Engineer: This site mixes exposed hydrophobic side chains with acidic ones, so a binder has to cover the greasy patches without stranding the charges. The target is a ribosomal subunit interface protein from Gilvibacter, and the binder is a nanobody.

Target sequence: MRINYEYHDVASSEVLENFTQNKVQHILKRSDRITGVDVYFKVNDAQLARDRMTAGIRVELPGETLFAEAVNDEFQKSVAQATDELLVQLEKYKAKSANH

Starting nanobody: QVQLVESGGGLVQAEGSLRLSCLVSGDISEFALLGWYRQAPGKQREFVARIATETIIKYADSVRGRFTISKDNSKKTLYLQMGSLQPEDTAVYYCRLIGLYSYWGQGTQVTVSS

Backbone model:
Amino acid sequence: MRINYEYHDVASSEVLENFTQNKVQHILKRSDRITGVDVYFKVNDAQLARDRMTAGIRVELPGETLFAEAVNDEFQKSVAQATDELLVQLEKYKAKSANH
Amino acid sequence: QVQLVESGGGLVQAEGSLRLSCLVSGDISEFALLGWYRQAPGKQREFVARIATETIIKYADSVRGRFTISKDNSKKTLYLQMGSLQPEDTAVYYCRLIGLYSYWGQGTQVTVSS
Repeated sequence: MRINYEYHDVASSEVLENFTQNKVQHILKRSDRITGVDVYFKVNDAQLARDRMTAGIRVELPGETLFAEAVNDEFQKSVAQATDELLVQLEKYKAKSANH
Repeated sequence: QVQLVESGGGLVQAEGSLRLSCLVSGDISEFALLGWYRQAPGKQREFVARIATETIIKYADSVRGRFTISKDNSKKTLYLQMGSLQPEDTAVYYCRLIGLYSYWGQGTQVTVSS
């Protein structure tokens, strides 16, 4: 599945996209009903001592959109954290869908 | 591995100028952002300037108009041209590279005397 990437105040990065693709693959393996994935990266101009590398991931499903955003001192951590949050949300979605 | 080495620090009189350099070495395929930070004695480290592309540049309010960030991709070098220096600019200046991971240099001392 192709991921749509957006960059806000940072340069595009193939290395970052490849890492993110690998992480998102774990989500895609948990459901065959996912129809789209959007990812954005930004740097927040935080206050003095704060490092604010943001990654956001949106996952489209029938009747639902899942979203997670994480902020860390590097993009690797933010992508990993957002992915972990989405896996939790995906399991909840599957449980609700199965209650019929 | 990525290494960042700052140079060009030193002692300069107020209203003087100084140019900092940051040599980026190691296996760098790409990055999202390069920046300068500084830390004065007894204070928190603060943002100075960052560059993503030649058209995506940001400065702290305290240095806007006096400092210029730039990069030379062929030399793998980030620069900070500092002008109209004041004693308040005295700090250790750190270079930072942000890609998948985040990397810091060891810093270079800038001291501005009155």

Analyst: Every structure and binding effect here is a computed prediction, and none should be taken as an experimental result. Numbering runs sequentially along each chain, without an antibody scheme. Substitutions are always in the nanobody, and each trial is compared with the current lead, initially the starting design.

Engineer: The first trial is E30->Y/S102->Y. In CDR1, E30 rests against target V15, while S102 in CDR3 touches target E74 and hydrogen-bonds to it through its own backbone.

Analyst: The pair is strongly disfavored by the calculation. No reliable binding arrangement emerges, so there are no new contacts to read and no way to divide the blame.

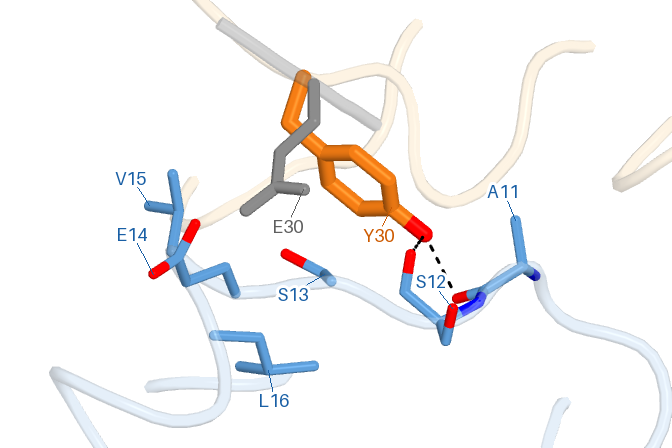
E30->Y near target S13, E14 and V15, with the old side chain gray, the new one orange and target residues blue. Dashes in these pictures mark polar contacts in a single prediction; the text follows the consensus of the predictions, so the two can differ.

Engineer: What about F31->W/L33->F in CDR1? F31 only grazes target A11, and L33 lies against target V43.

Analyst: This is a much poorer predicted binder, with no dependable placement on the target. Both side chains grow, so crowding is possible, though neither is tested alone.

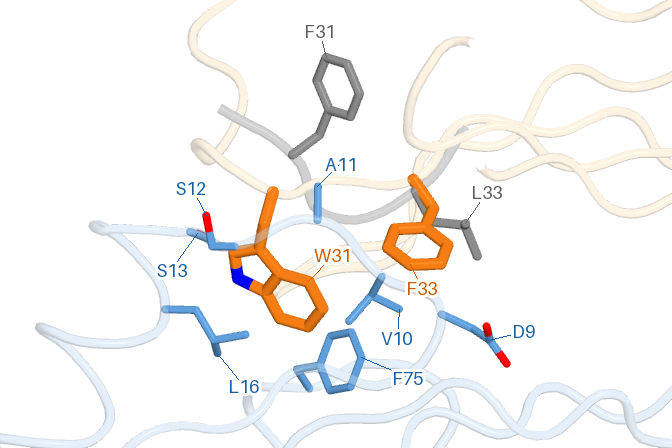
F31->W/L33->F overlaid on the earlier pose, near target V10, A11 and F75.

Engineer: And S102->R by itself, replacing the serine beside target E74?

Analyst: It is expected to be a far weaker binder, and its position on the target is uncertain. Arginine looks complementary to an acidic patch, but its length may matter more here than its charge.

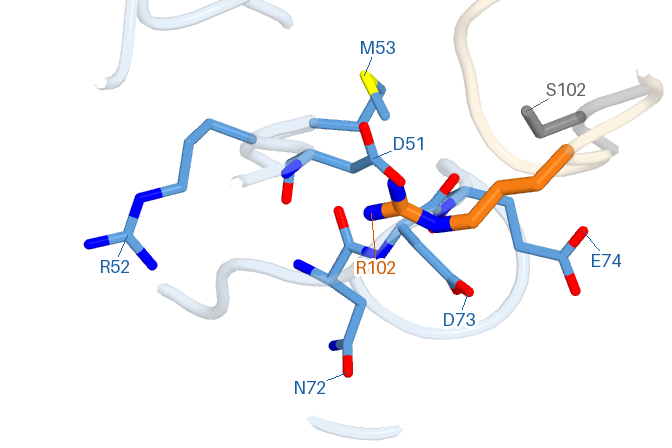
S102->R overlaid on the earlier pose, near target D51, D73 and E74.

Engineer: Next is L33->P/K58->Y. L33 contacts target V43, and K58 in CDR2 forms a salt bridge with target D45.

Analyst: The calculation disfavors it heavily and finds no convincing complex. Proline removes a backbone hydrogen-bond donor and tyrosine removes a positive charge, either of which could be costly.

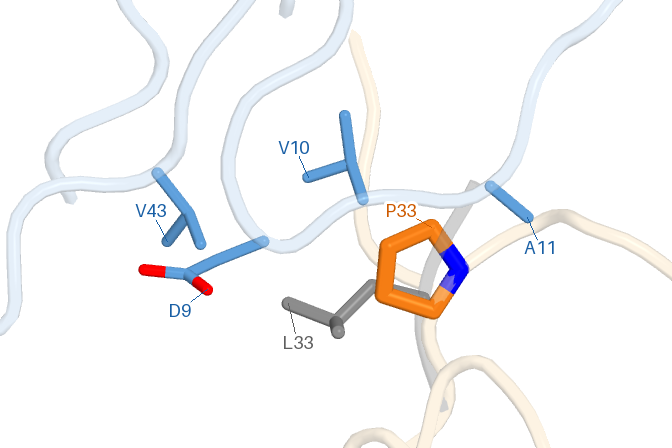
L33->P overlaid on the earlier pose, near target V10 and V43.

Engineer: How does S29->T/A32->V fare in CDR1? S29 brushes target V15, and A32 shares a backbone hydrogen bond with target A11.

Analyst: It is a better predicted binder and becomes the current lead. V32 keeps that bond and adds packing against target V10, A11 and F75. T29 makes no consistent contact, and binder R50 loses its contact with target V43. Valine plausibly fills a hydrophobic gap, although the gain belongs to the pair.

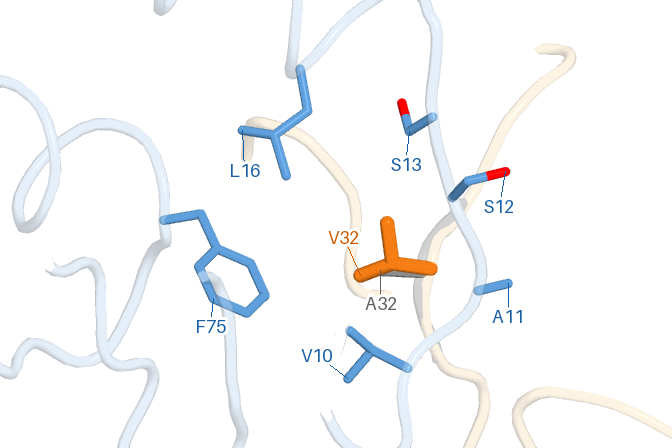
A32->V beside target V10, A11 and F75.

Engineer: Then comes L33->F/S102->E. L33 sits against target V43, while S102 now only skims target D73 and E74.

Analyst: Predicted binding is much poorer, and the complex cannot be placed with confidence. Glutamate may be repelled by those acidic neighbors, but it is also larger than serine, and the phenylalanine could contribute too.

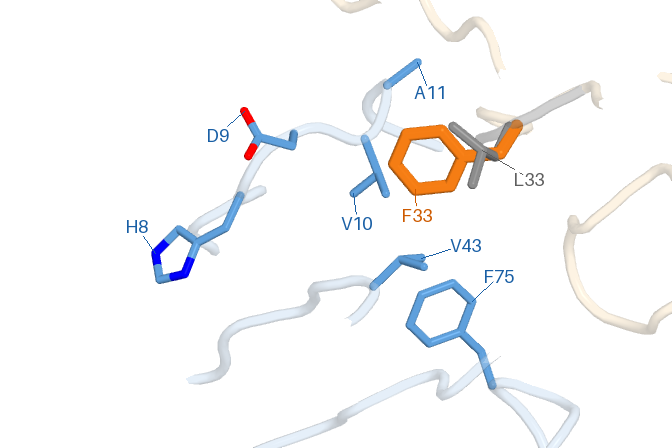
L33->F overlaid on the earlier pose, near target V10, V43 and F75.

Engineer: In CDR3, what does I98->V/G99->A do? I98 nestles against target M53 and F75, and G99 scarcely reaches F75.

Analyst: The calculation favors it, and both substitutions join the current lead. V98 retains both partners, and A99 remains peripheral. Binder S102 gains a hydrogen bond to the backbone of target D73, and binder R50 regains target V43, while binder V32 loses its packing on target A11. A smaller side chain next to a less flexible backbone may seat the loop better.

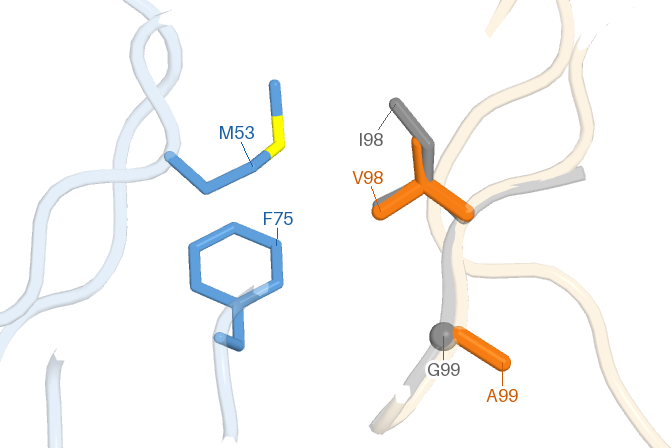
I98->V/G99->A beside target M53 and F75.

Engineer: Now Y101->W, where the CDR3 tyrosine lies against target E74 and Q76.

Analyst: That is a far poorer predicted binder. Tryptophan touches the same residues, and binder R50 even adds packing on target D45, so the contacts do not explain the drop. The larger ring may suit this polar surface badly.

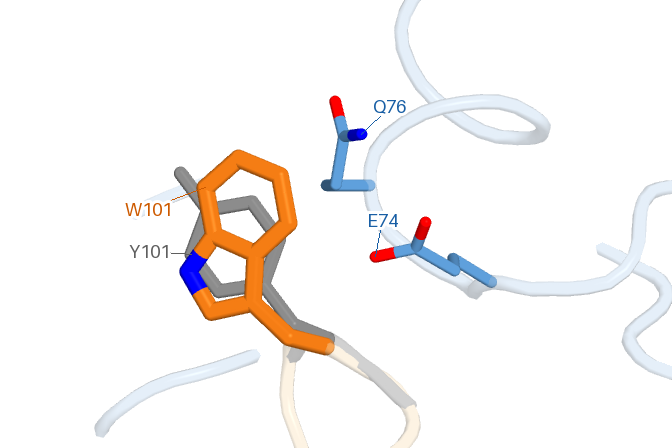
Y101->W beside target E74 and Q76.

Engineer: Consider L100->M/S102->Y. L100 contacts target V15, F19 and Q76, with backbone hydrogen bonds to target F75 and Q76. S102 hydrogen-bonds to target D73 and E74.

Analyst: This variant is expected to bind much more weakly. M100 adds target L16 to its contacts, and Y102 lies against target M53, D73 and E74, but both positions lose their hydrogen bonds. Binder R96 also loses its bond to the backbone of target D73. The added packing apparently cannot repay those losses.

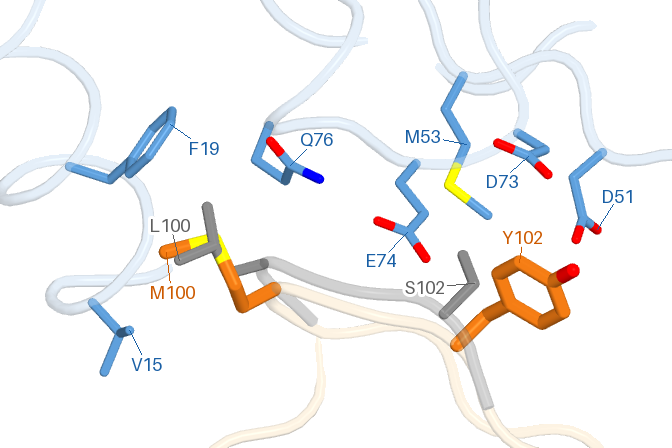
L100->M/S102->Y among target V15, F19, M53, D73, E74 and Q76.

Engineer: What happens with Y101->H, again replacing the tyrosine on target E74 and Q76?

Analyst: It is favored by the calculation, and H101 is carried into the current lead. Histidine keeps both contacts and adds a hydrogen bond to target E74. With tryptophan as a comparison, the likely preference is for a compact polar ring that can reach this partner.

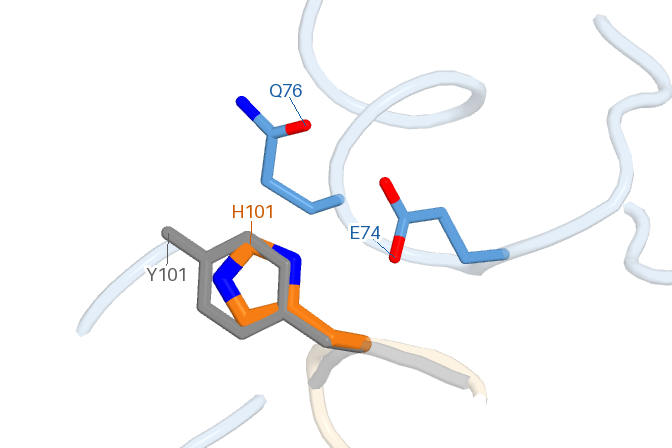
Y101->H beside target E74 and Q76.

Engineer: Next is F31->V/V98->F. F31 has only a glancing contact with target A11, whereas V98 sits against target M53 and F75.

Analyst: This is a poorer predicted binder. V31 stays marginal, and F98 keeps target M53 but loses F75. The ring may fit less well between them, though removing F31 could also disturb CDR1.

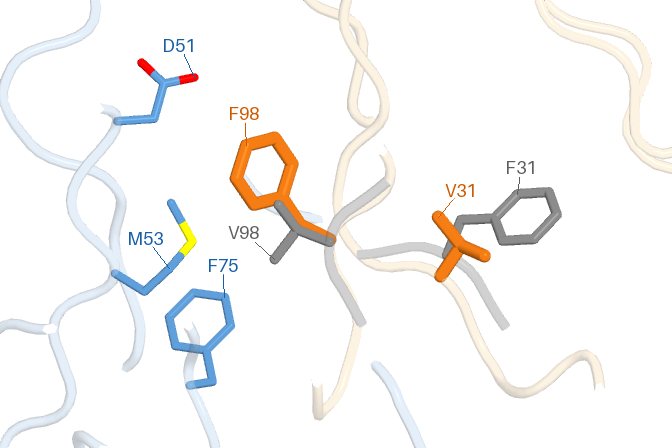
F31->V/V98->F, with target D51, M53 and F75.

Engineer: And A52->S in CDR2, where alanine touches target V10?

Analyst: The calculation disfavors it by a wide margin. Serine still touches target V10, so no lost contact accounts for this. One possibility is that its hydroxyl gives up water against a hydrophobic neighbor without finding a replacement partner.

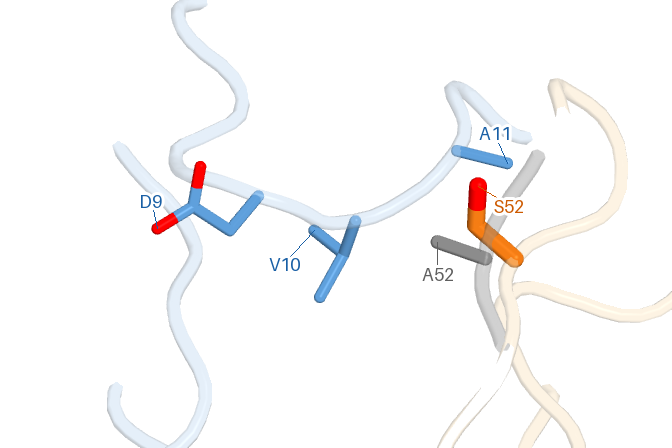
A52->S beside target D9, V10 and A11.

Engineer: How about L33->Y/K58->T? L33 leans on target V43, and K58 pairs its charge with target D45.

Analyst: A much weaker binder is expected. Y33 contacts target V43 and now M53, but T58 hardly reaches target D45, and the salt bridge is gone. Binder S102 also loses its hydrogen bonds to target D73 and E74. Lost charge pairing and a shifted interface are both plausible causes.

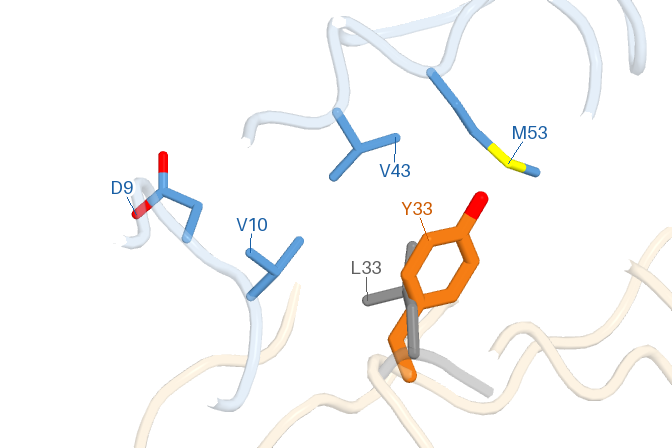
L33->Y beside target V10, V43 and M53.

Engineer: Then V98->I/H101->L. V98 contacts target M53 and F75, while H101 rests on target E74 and Q76 and hydrogen-bonds to E74.

Analyst: Together they give a much poorer predicted binder. Both positions keep their packing partners, but the bonds from binder residues 101 and 102 to target E74 disappear. Leucine's nonpolar side chain is a reasonable suspect, although isoleucine's share is unresolved.

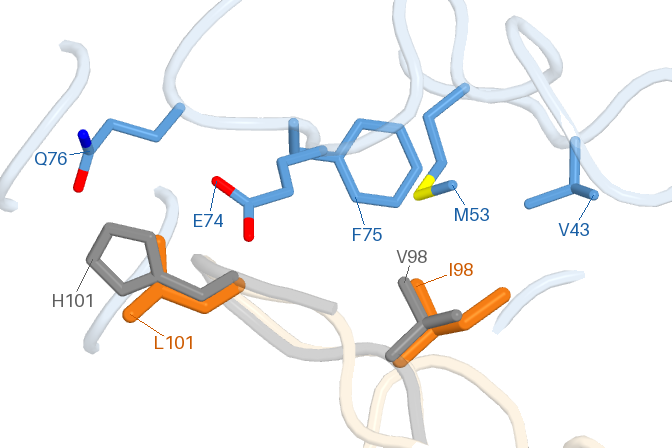
V98->I/H101->L beside target M53, E74, F75 and Q76.

Engineer: What of V32->F/H101->P? V32 touches target V10 and F75 and bonds to the backbone of target A11. H101 has its hydrogen bond to target E74.

Analyst: It is sharply disfavored by the calculation, with no trustworthy binding geometry. Phenylalanine may overfill the space valine occupies, and proline may distort CDR3 as well as removing a donor.

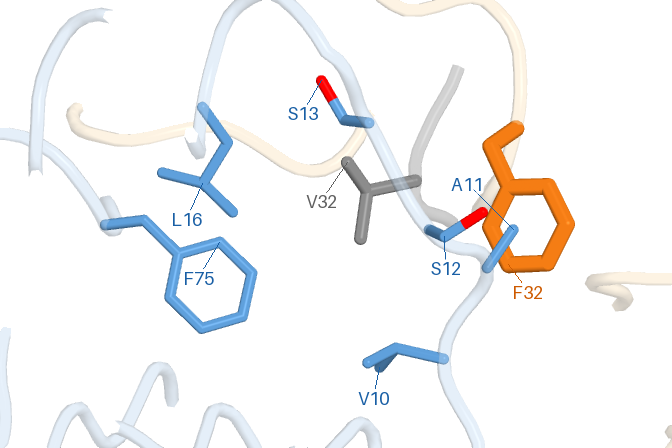
V32->F overlaid on the earlier pose, near target V10, A11 and F75.

Engineer: Take E30->Y alone. In the current lead, E30 touches target S13 and E14 and hydrogen-bonds to S13 and the backbone of E14 and V15, though it sits close to E14's like charge.

Analyst: The variant is expected to be a weaker binder. Y30 packs against target S13 and V15 without those hydrogen bonds, and binder L100 loses target V15. Backbone amides at the start of a helix often welcome a carboxylate, which probably outweighs the nearby repulsion.

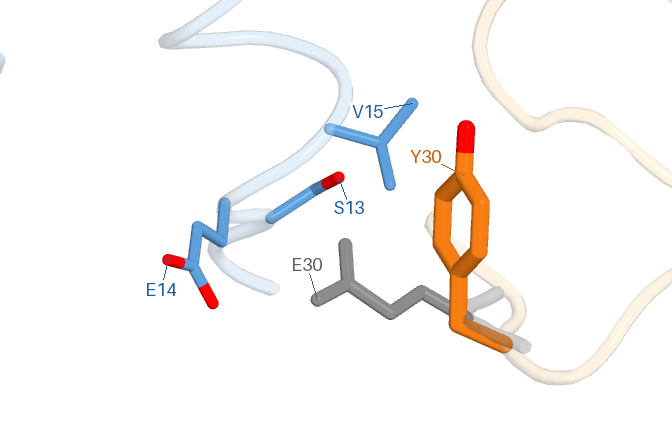
E30->Y beside target S13, E14 and V15.

Engineer: And K58->R/L100->W? K58 makes the salt bridge to target D45. L100 sits among target V15, L16, F19 and Q76, with a backbone hydrogen bond to Q76.

Analyst: Predicted binding is far poorer, and no credible complex forms in the model. Arginine preserves the charge, so an oversized tryptophan is the more obvious explanation, but the two are not separated.

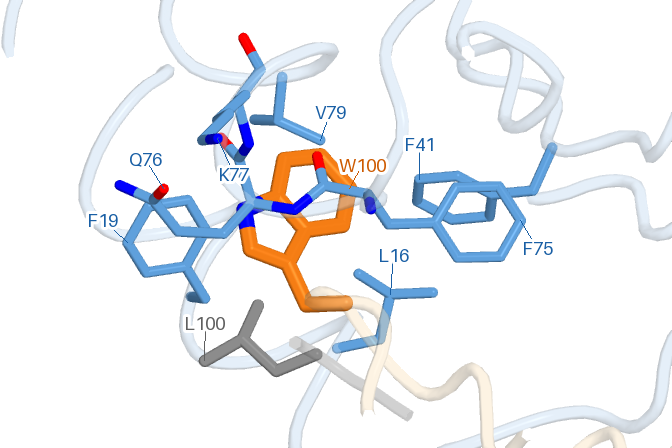
L100->W overlaid on the earlier pose, near target L16, F19, F75 and Q76.

Engineer: Which design comes out best overall?

Analyst: The one carrying S29->T/A32->V/I98->V/G99->A/Y101->H. It is a much better predicted binder than the start, and its interface is modelled with confidence.

Final nanobody: QVQLVESGGGLVQAEGSLRLSCLVSGDITEFVLLGWYRQAPGKQREFVARIATETIIKYADSVRGRFTISKDNSKKTLYLQMGSLQPEDTAVYYCRLVALHSYWGQGTQVTVSS

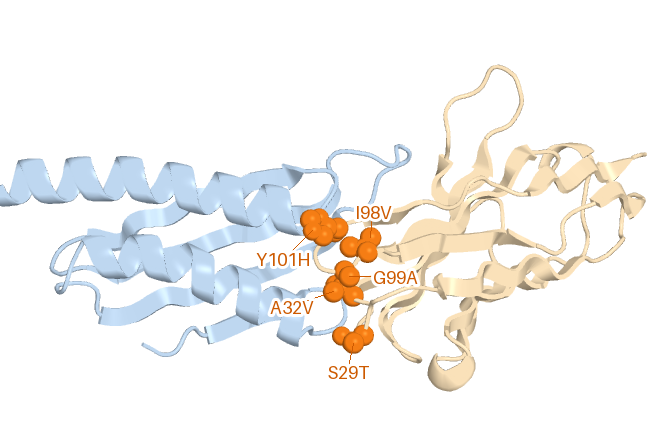
The whole final complex, with the target pale blue, the binder pale orange and side chains that differ from the start as orange spheres.

Engineer: So what does this target want from a binder?

Analyst: The predictions favor modest nonpolar side chains on its hydrophobic patches: binder V32 on target V10 and F75, binder L33 on target V43, binder A52 on target V10, binder V98 on target M53 and F75, and binder L100 on target V15, L16 and F19. Backbone hydrogen bonds from binder positions 32 and 100 to target A11 and Q76 accompany that packing.

Around these patches, the favored design supplies polar partners. Binder E30 accepts hydrogen bonds around target S13 to V15, binder R50 and K58 pair with target D45, and binder R96, H101 and S102 hydrogen-bond to target D73 or E74. Of the gains, only histidine at 101 is isolated by a single substitution.

The clearest things to avoid are the binder substitutions disfavored on their own: tyrosine at 30, serine at 52, tryptophan at 101 and arginine at 102. Aromatic rings at 32, 33, 98 and 100, and replacements for K58, are disfavored only in paired trials, so those warnings are less certain. Overall, the predictions favor a close fit that preserves hydrogen bonds over extra bulk.